Mutating a nanobody against the regulatory protein RecX

RecX target: MLELPENYKAIKEACLQYLIRREHSQQELLQKVSAKGFIKQDIIYVIAELIEQGLQSDARFAESYARSRVHKGFGPLRIQAELQQRGVSDCQFNSAVEDIAGSWQALLEQVYSKKYGNEAALDIKEKLKRSRFLQQRGFPNDMVHQLFKQRSL

Starting nanobody, numbered sequentially along the chain, as is the target: QVQLQESGGGTVQPGGSLKLSCSAAPETDIRKYFFGWFRQAPGQEREFVAGIVPSDGSTYYADSVKGRFTISRDNAMNAVYLQMNSVKAEDTAVYYCAAFYIGYSGPGGERYEYWGQGTQVTVSS

Co-folded model of the target and the binder:
Amino acid sequence: MLELPENYKAIKEACLQYLIRREHSQQELLQKVSAKGFIKQDIIYVIAELIEQGLQSDARFAESYARSRVHKGFGPLRIQAELQQRGVSDCQFNSAVEDIAGSWQALLEQVYSKKYGNEAALDIKEKLKRSRFLQQRGFPNDMVHQLFKQRSL
Amino acid sequence: QVQLQESGGGTVQPGGSLKLSCSAAPETDIRKYFFGWFRQAPGQEREFVAGIVPSDGSTYYADSVKGRFTISRDNAMNAVYLQMNSVKAEDTAVYYCAAFYIGYSGPGGERYEYWGQGTQVTVSS
Repeated sequence: MLELPENYKAIKEACLQYLIRREHSQQELLQKVSAKGFIKQDIIYVIAELIEQGLQSDARFAESYARSRVHKGFGPLRIQAELQQRGVSDCQFNSAVEDIAGSWQALLEQVYSKKYGNEAALDIKEKLKRSRFLQQRGFPNDMVHQLFKQRSL
Repeated sequence: QVQLQESGGGTVQPGGSLKLSCSAAPETDIRKYFFGWFRQAPGQEREFVAGIVPSDGSTYYADSVKGRFTISRDNAMNAVYLQMNSVKAEDTAVYYCAAFYIGYSGPGGERYEYWGQGTQVTVSS
């Protein structure tokens, strides 16, 4: 506990190289710094110290990541899946959409209007195509169906 | 609230040297902030050049400037510098000083909260 890993300074510098450019999850840092040839247990020790110092936070990573993805028009299911792939599954990110669009429903409306406009009366093939696009963007099926219902589509 | 002012821009010959300064207001403790230098050439996206960490002053560089540029911090002058050596034509850009306090996350997920107005560097023969 009192003794630092032998490569402490080098590992910390490697972690901070990533963190100075953007937030990173613990899993991202572990994977990237391991690829430089450092021992995982030593990296975990350094990351724990960075967390205590406030230099790394999975919660801040999730918020920052979600804000970037919301700006690009991605829905909650896709953002959650992408965060899980980066080792973050228990962090809330709804504040990102609240600050940017007001709600997930509002974001969905903006994405739809920007891509398709306000065209009325769609045939079934076009409705299915548009539904598939919005679901691939990560919007839940029930939200997409509610959008179509509210727009008389 | 951090106010940043860049200075030291100008015209320099290829292979020459130039030193940029980023001054913060005296009440701002620059040791508490991450600082970065960024640059933007006409028609290109803004790109990271160099950064310095608040705690131990460790420095980081874009590959395109490693070995040629040095970022440093002068706590007594409350300033951050970018020493540019062996400059090339591709270094021509507006250079921006930027800073953030730990925990900042901008509306689009931006890392840096405070930006200077920029200083022009032109490398020409």

All structures and effects on binding are computed rather than measured.

1. G103R against the target: probable severe impairment. In the starting design, which is the first reference, CDR3 residue G103 only grazes target R60. Arginine adds bulk and positive charge near that positive residue, but the variant has no reliable pose to confirm a cause. The mutation is dropped.

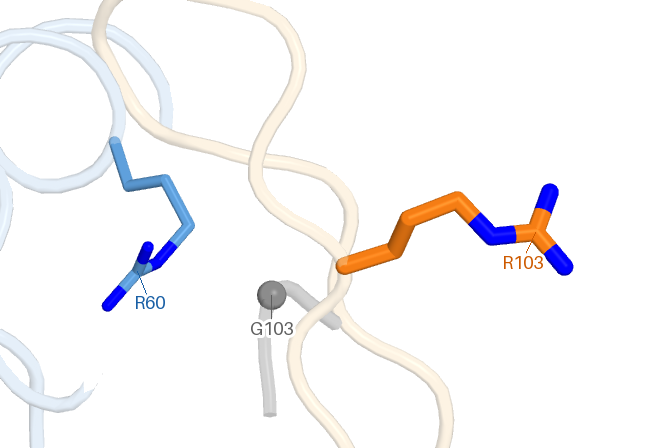
G103R near target R60, with the variant laid onto the earlier pose; the old side chain is gray, the new one orange and the target blue. Here and below, any dashes link polar atoms that lie close in one sampled model; the text counts only contacts that most of the models share.

2. Swap in R111K and the binder is predicted to end up much weaker. In CDR3, R111 forms a salt bridge with target E23, hydrogen-bonds to the L19 backbone and lies against the target's R21 to E23 stretch. Lysine keeps the charge, yet no dependable pose emerges, suggesting that arginine's flat head and multiple hydrogen-bond donors matter. R111 stays.

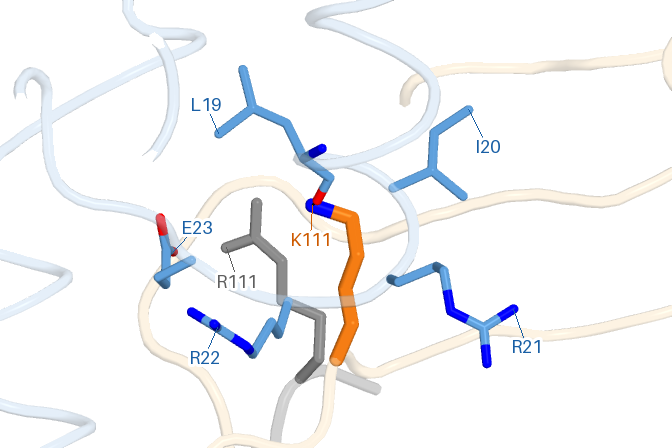
R111K beside target L19, I20, R21, R22 and E23.

3. All told, the F34V/V53I/Y60V variant is predicted to bind the target more strongly. In CDR2, V53 only brushes target I20, whereas the longer I53 reaches target L16 and L55. Nearby V60 keeps the tyrosine's contacts with target L16, Q17 and I20, though not E13, and V34 in CDR1 keeps I20 but releases L55. New polar links join binder D56 to target K12, the binder's Y61 backbone to Q17, and binder S105 to E23. Branched aliphatic side chains may fit this hydrophobic patch better, though no single mutation can be credited. This variant becomes the reference.

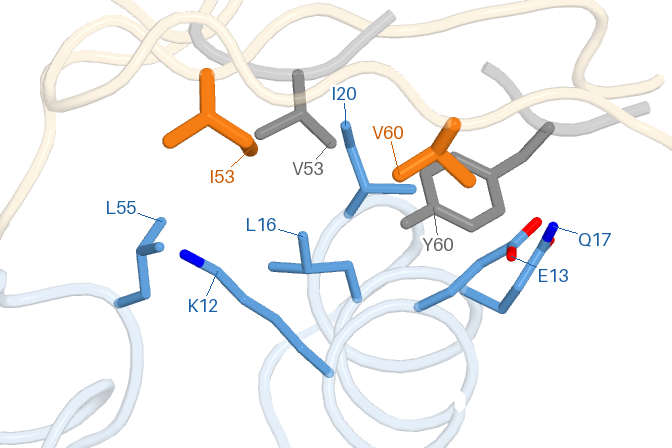
Y60V and V53I with target K12, E13, L16, Q17, I20 and L55.

4. Put simply, Y104G/P107A/G109I in CDR3 is expected to make this binder stick about as tightly as before. Position 104 has little contact either way, and A107 and I109 preserve backbone hydrogen bonds to target R67 and S64, respectively. I109 adds packing against target R67, S68 and H71, but binder S105 loses its bond to target E23. Gain and loss may cancel, and the reference is unchanged.

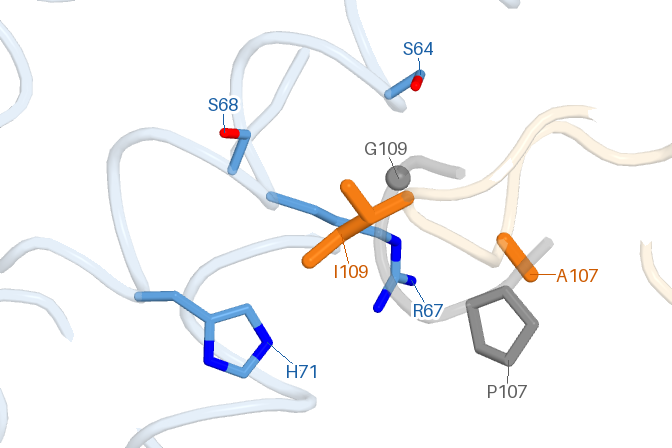
G109I and P107A with target S64, R67, S68 and H71.

5. V34F/G103R/Y104S in the binder: likely on par with the reference. F34 contacts target I20 as valine does, and position 104 remains peripheral. Unlike the glycine, R103 hydrogen-bonds to the backbone of target E52 and Q53, and its own backbone bonds to R60. Binder D56 and S58 also gain bonds, but binder G109 lets go of target S64 and some packing disappears. The exchange appears even, and none of these mutations is kept.

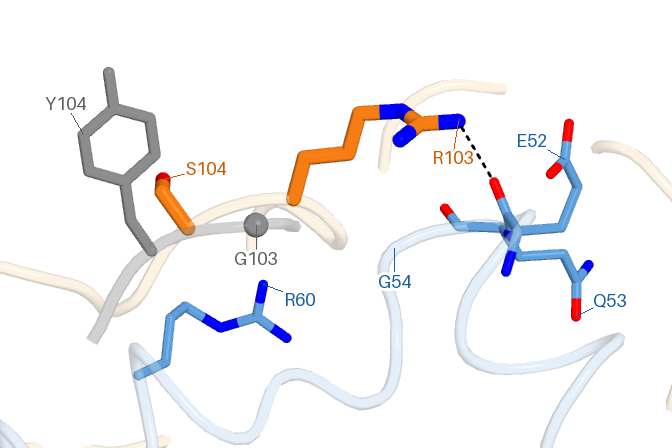
G103R and Y104S with target E52, Q53, G54 and R60.

6. The G106S/E113W variant is likely to bind the target more avidly than the reference. Both sites lie in CDR3. Like the glycine, S106 barely meets the target, but W113 rests on target I20 where glutamate has no lasting contact. Binder S55 and D56 gain hydrogen bonds to target Q53, while binder V60 and R111 shed some contacts. Covering a hydrophobic residue with an indole ring is a plausible benefit, although the mutations are not tested separately. This variant is the new reference.

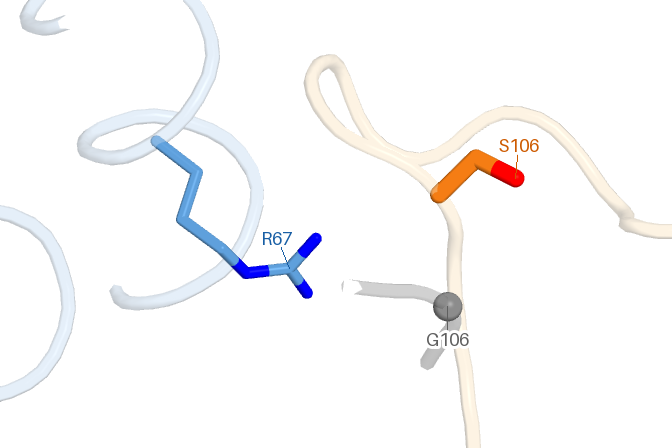
G106S near target R67.

7. V34S/G103S/G108R against the target: probable major impairment. The small, polar S34 largely gives up valine's packing on target I20, and S103 remains as peripheral as the glycine. In CDR3, G108 shares a backbone-to-backbone hydrogen bond with target S64, whereas R108 only skims target R67 and H71. Binder S55 also leaves target Q53. Any of these losses could outweigh the few contacts gained elsewhere, and the variant is discarded.

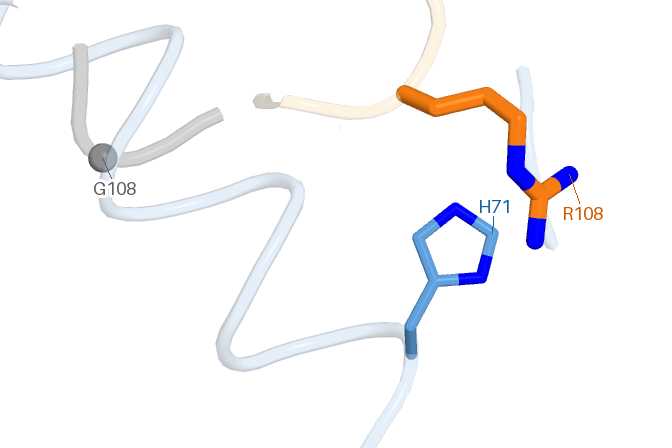
G108R near target H71, with the old binder laid onto the new pose.

8. Swap in V34F and G103R and the model gives a far weaker binder. F34 still meets target I20, but R103 finds no stable partner, the pose shifts, and binder S58 comes off target K12. Variant 5 tolerates this pair, but it also has S104 and lacks S106 and W113, so the surroundings seem to matter. The reference stands.

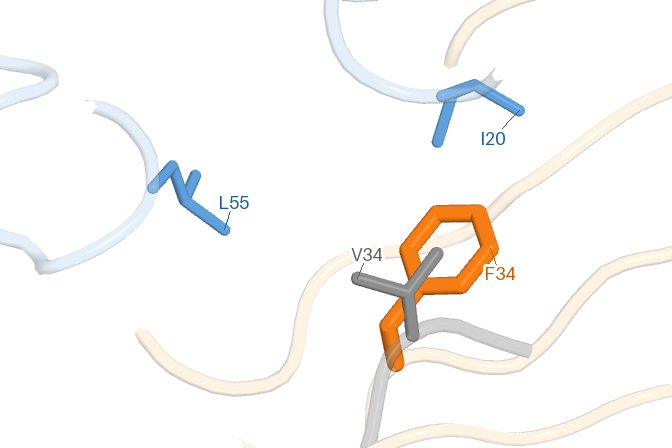
V34F with target I20 and L55.

9. All told, G103R alone on the present reference is predicted to bind the target much more weakly. The glycine's light touch on target R60 gives way to no persistent contact. Binder E110 gains a salt bridge with target R67, but in CDR2, D56 loses target Q53 and S58 loses K12. Arginine therefore suffices for a large penalty without V34F, perhaps by unsettling neighboring loops. G103 stays.

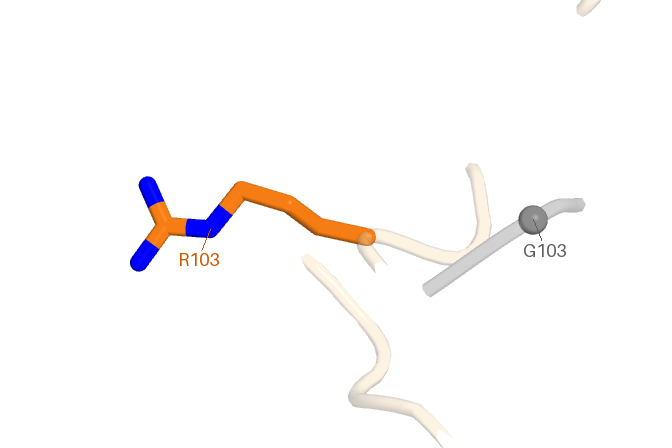
G103R with the old binder laid onto the new pose; no target residue is close enough to be drawn.

10. Put simply, I102V is predicted to leave the binder sticking much as before. This CDR3 residue keeps its contact with target L55, releases G54 and gains a backbone hydrogen bond to R60, while binder P107 slips off target S68 and H71. The extra carbon of isoleucine seems dispensable, but removing it brings no advantage, so I102 remains.

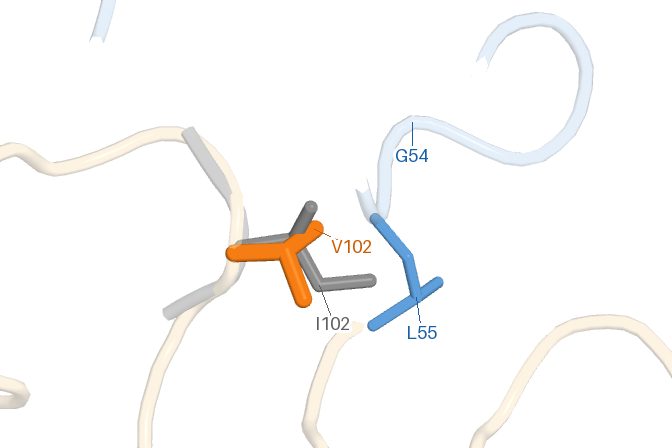
I102V with target G54 and L55.

11. G103R/Y104F in the binder: likely a poorer binder than the reference. R103 comes near target E52, Q53, G54 and R60 without the hydrogen bonds of variant 5, and F104 is as marginal as the tyrosine. Binder P107 loses its packing on target R67, S68 and H71. The penalty is milder than with G103R alone, hinting that position 104 influences how the loop accommodates arginine. Neither mutation is kept.

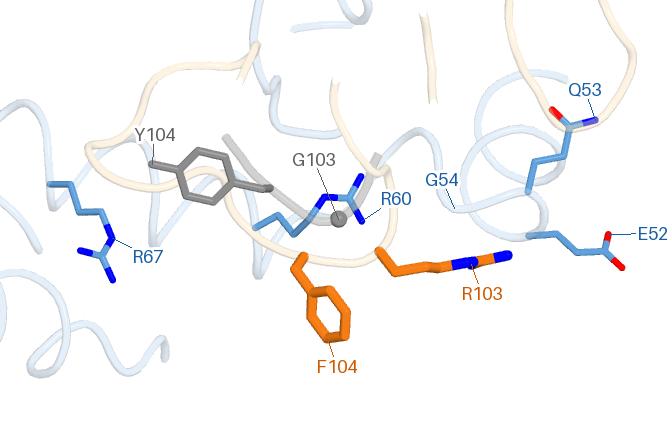
G103R and Y104F with target E52, Q53, G54, R60 and R67.

12. The I53Y/S58T/S105R variant is likely to bind the target about as well as the reference. In CDR2, Y53 keeps the isoleucine's packing and adds hydrogen bonds to the backbone of target L16 and I20, while T58 touches L16 as well as K12. In CDR3, R105 trades serine's bond to target E23 for salt bridges with E63 and D99, but sits near the positive R67. Binder S55 loses target Q53. The new contacts apparently only replace the old, and the reference holds.

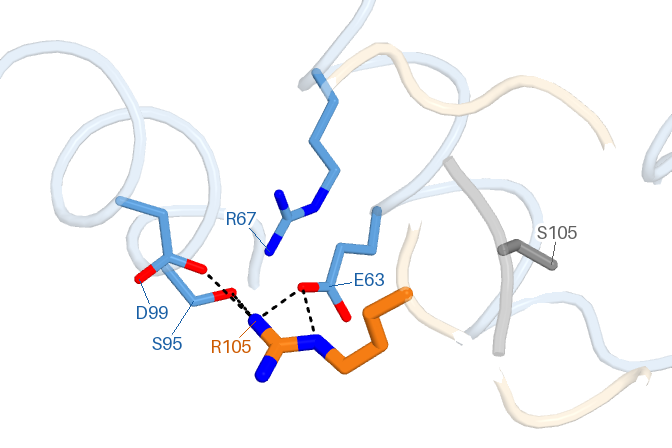
S105R with target E63, R67, S95 and D99, with the old binder laid onto the new pose.

13. G109T against the target: probable steep impairment. The G109 backbone hydrogen-bonds to the backbone of target E23, whereas T109 only grazes target R60 and E63. The pose moves, and binder V34 and D56 lose contacts with target I20 and Q53, respectively. Variant 4 tolerates isoleucine here amid different neighbors, so any need for glycine probably depends on the rest of the loop. G109 stays.

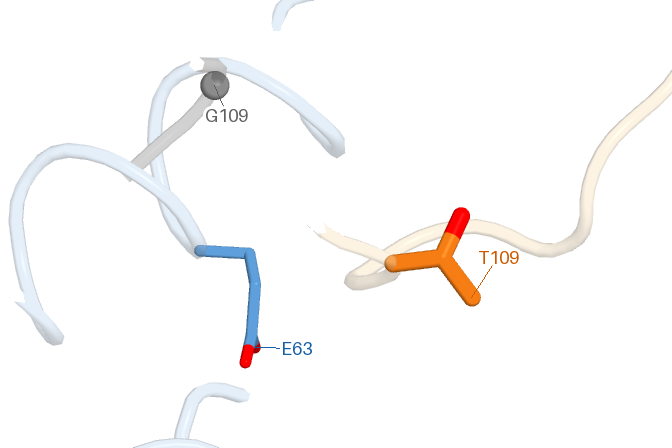
G109T near target E63, with the old binder laid onto the new pose.

14. Swap in S106D and the binder is predicted to end up stronger. Serine and aspartate alike make only faint contact with target S64 and R67, while packing on target I20 passes from binder V34 to V60. These contacts do not explain the gain. Longer-range attraction to the positive R67 is possible, though no salt bridge appears. This variant becomes the reference.

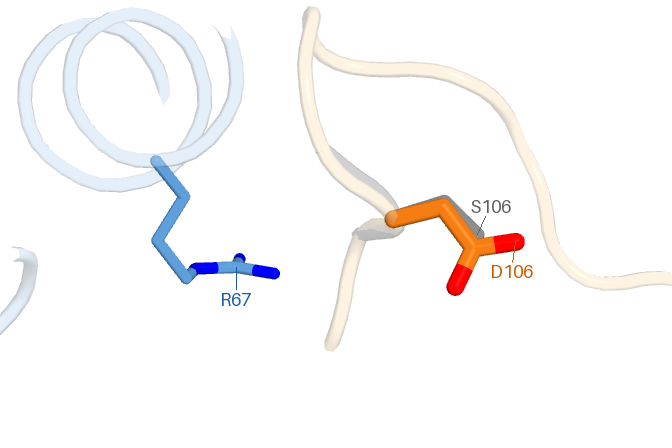
S106D near target R67.

15. All told, G103R/Y104F on the D106 reference is expected to bind the target more weakly. R103 again hovers near target E52, Q53, G54 and R60 without engaging them, and F104 adds no firm contact over tyrosine. The backbone of binder G109 loses its hydrogen bond to target S64, which may reflect a disturbed CDR3. The mutations are dropped.

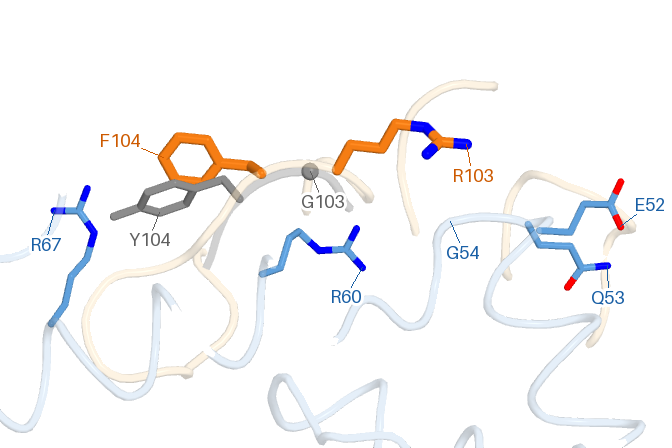
G103R and Y104F on the D106 reference, with target E52, Q53, G54, R60 and R67.

Variant 14 is the best design overall. It carries F34V, V53I, Y60V, G106D and E113W, has a confidently modelled interface, and is predicted to bind far better than the start.

Final nanobody: QVQLQESGGGTVQPGGSLKLSCSAAPETDIRKYVFGWFRQAPGQEREFVAGIIPSDGSTVYADSVKGRFTISRDNAMNAVYLQMNSVKAEDTAVYYCAAFYIGYSDPGGERYWYWGQGTQVTVSS

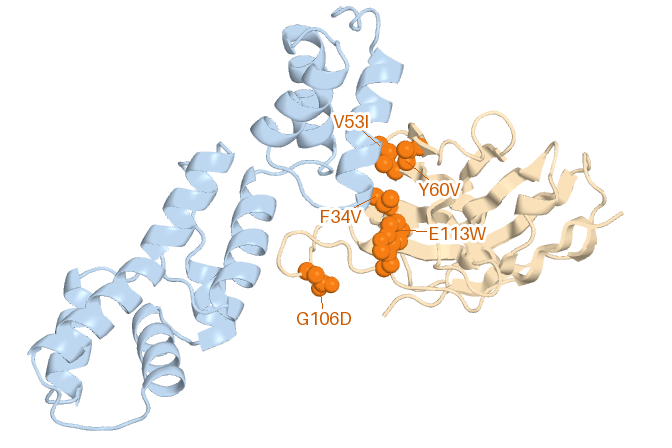
The whole final complex, with the target pale blue, the binder pale orange and the side chains that differ from the start as orange spheres.

The predictions favor hydrophobic cover for target L16, I20 and L55, supplied here by binder F48, I53, V60 and W113. Around that patch they favor polar partners: binder S55, D56 and S58 for target K12 and Q53, and framework K66 for target E13. At target E23 they favor binder R111, which lysine does not replace, accompanied by a hydrogen bond from S105.

Along the target helix bearing S64, R67, S68 and H71, the predictions favor a close CDR3 approach, with binder P107 packing, G108 and G109 making backbone bonds, and aspartate over serine at 106. Binder position 102 accepts isoleucine or valine. They argue against arginine at 103, which is at best neutral, and against threonine at 109 in this loop, and they call for caution with arginine at 108 or serine at 34, which are tested only in combination.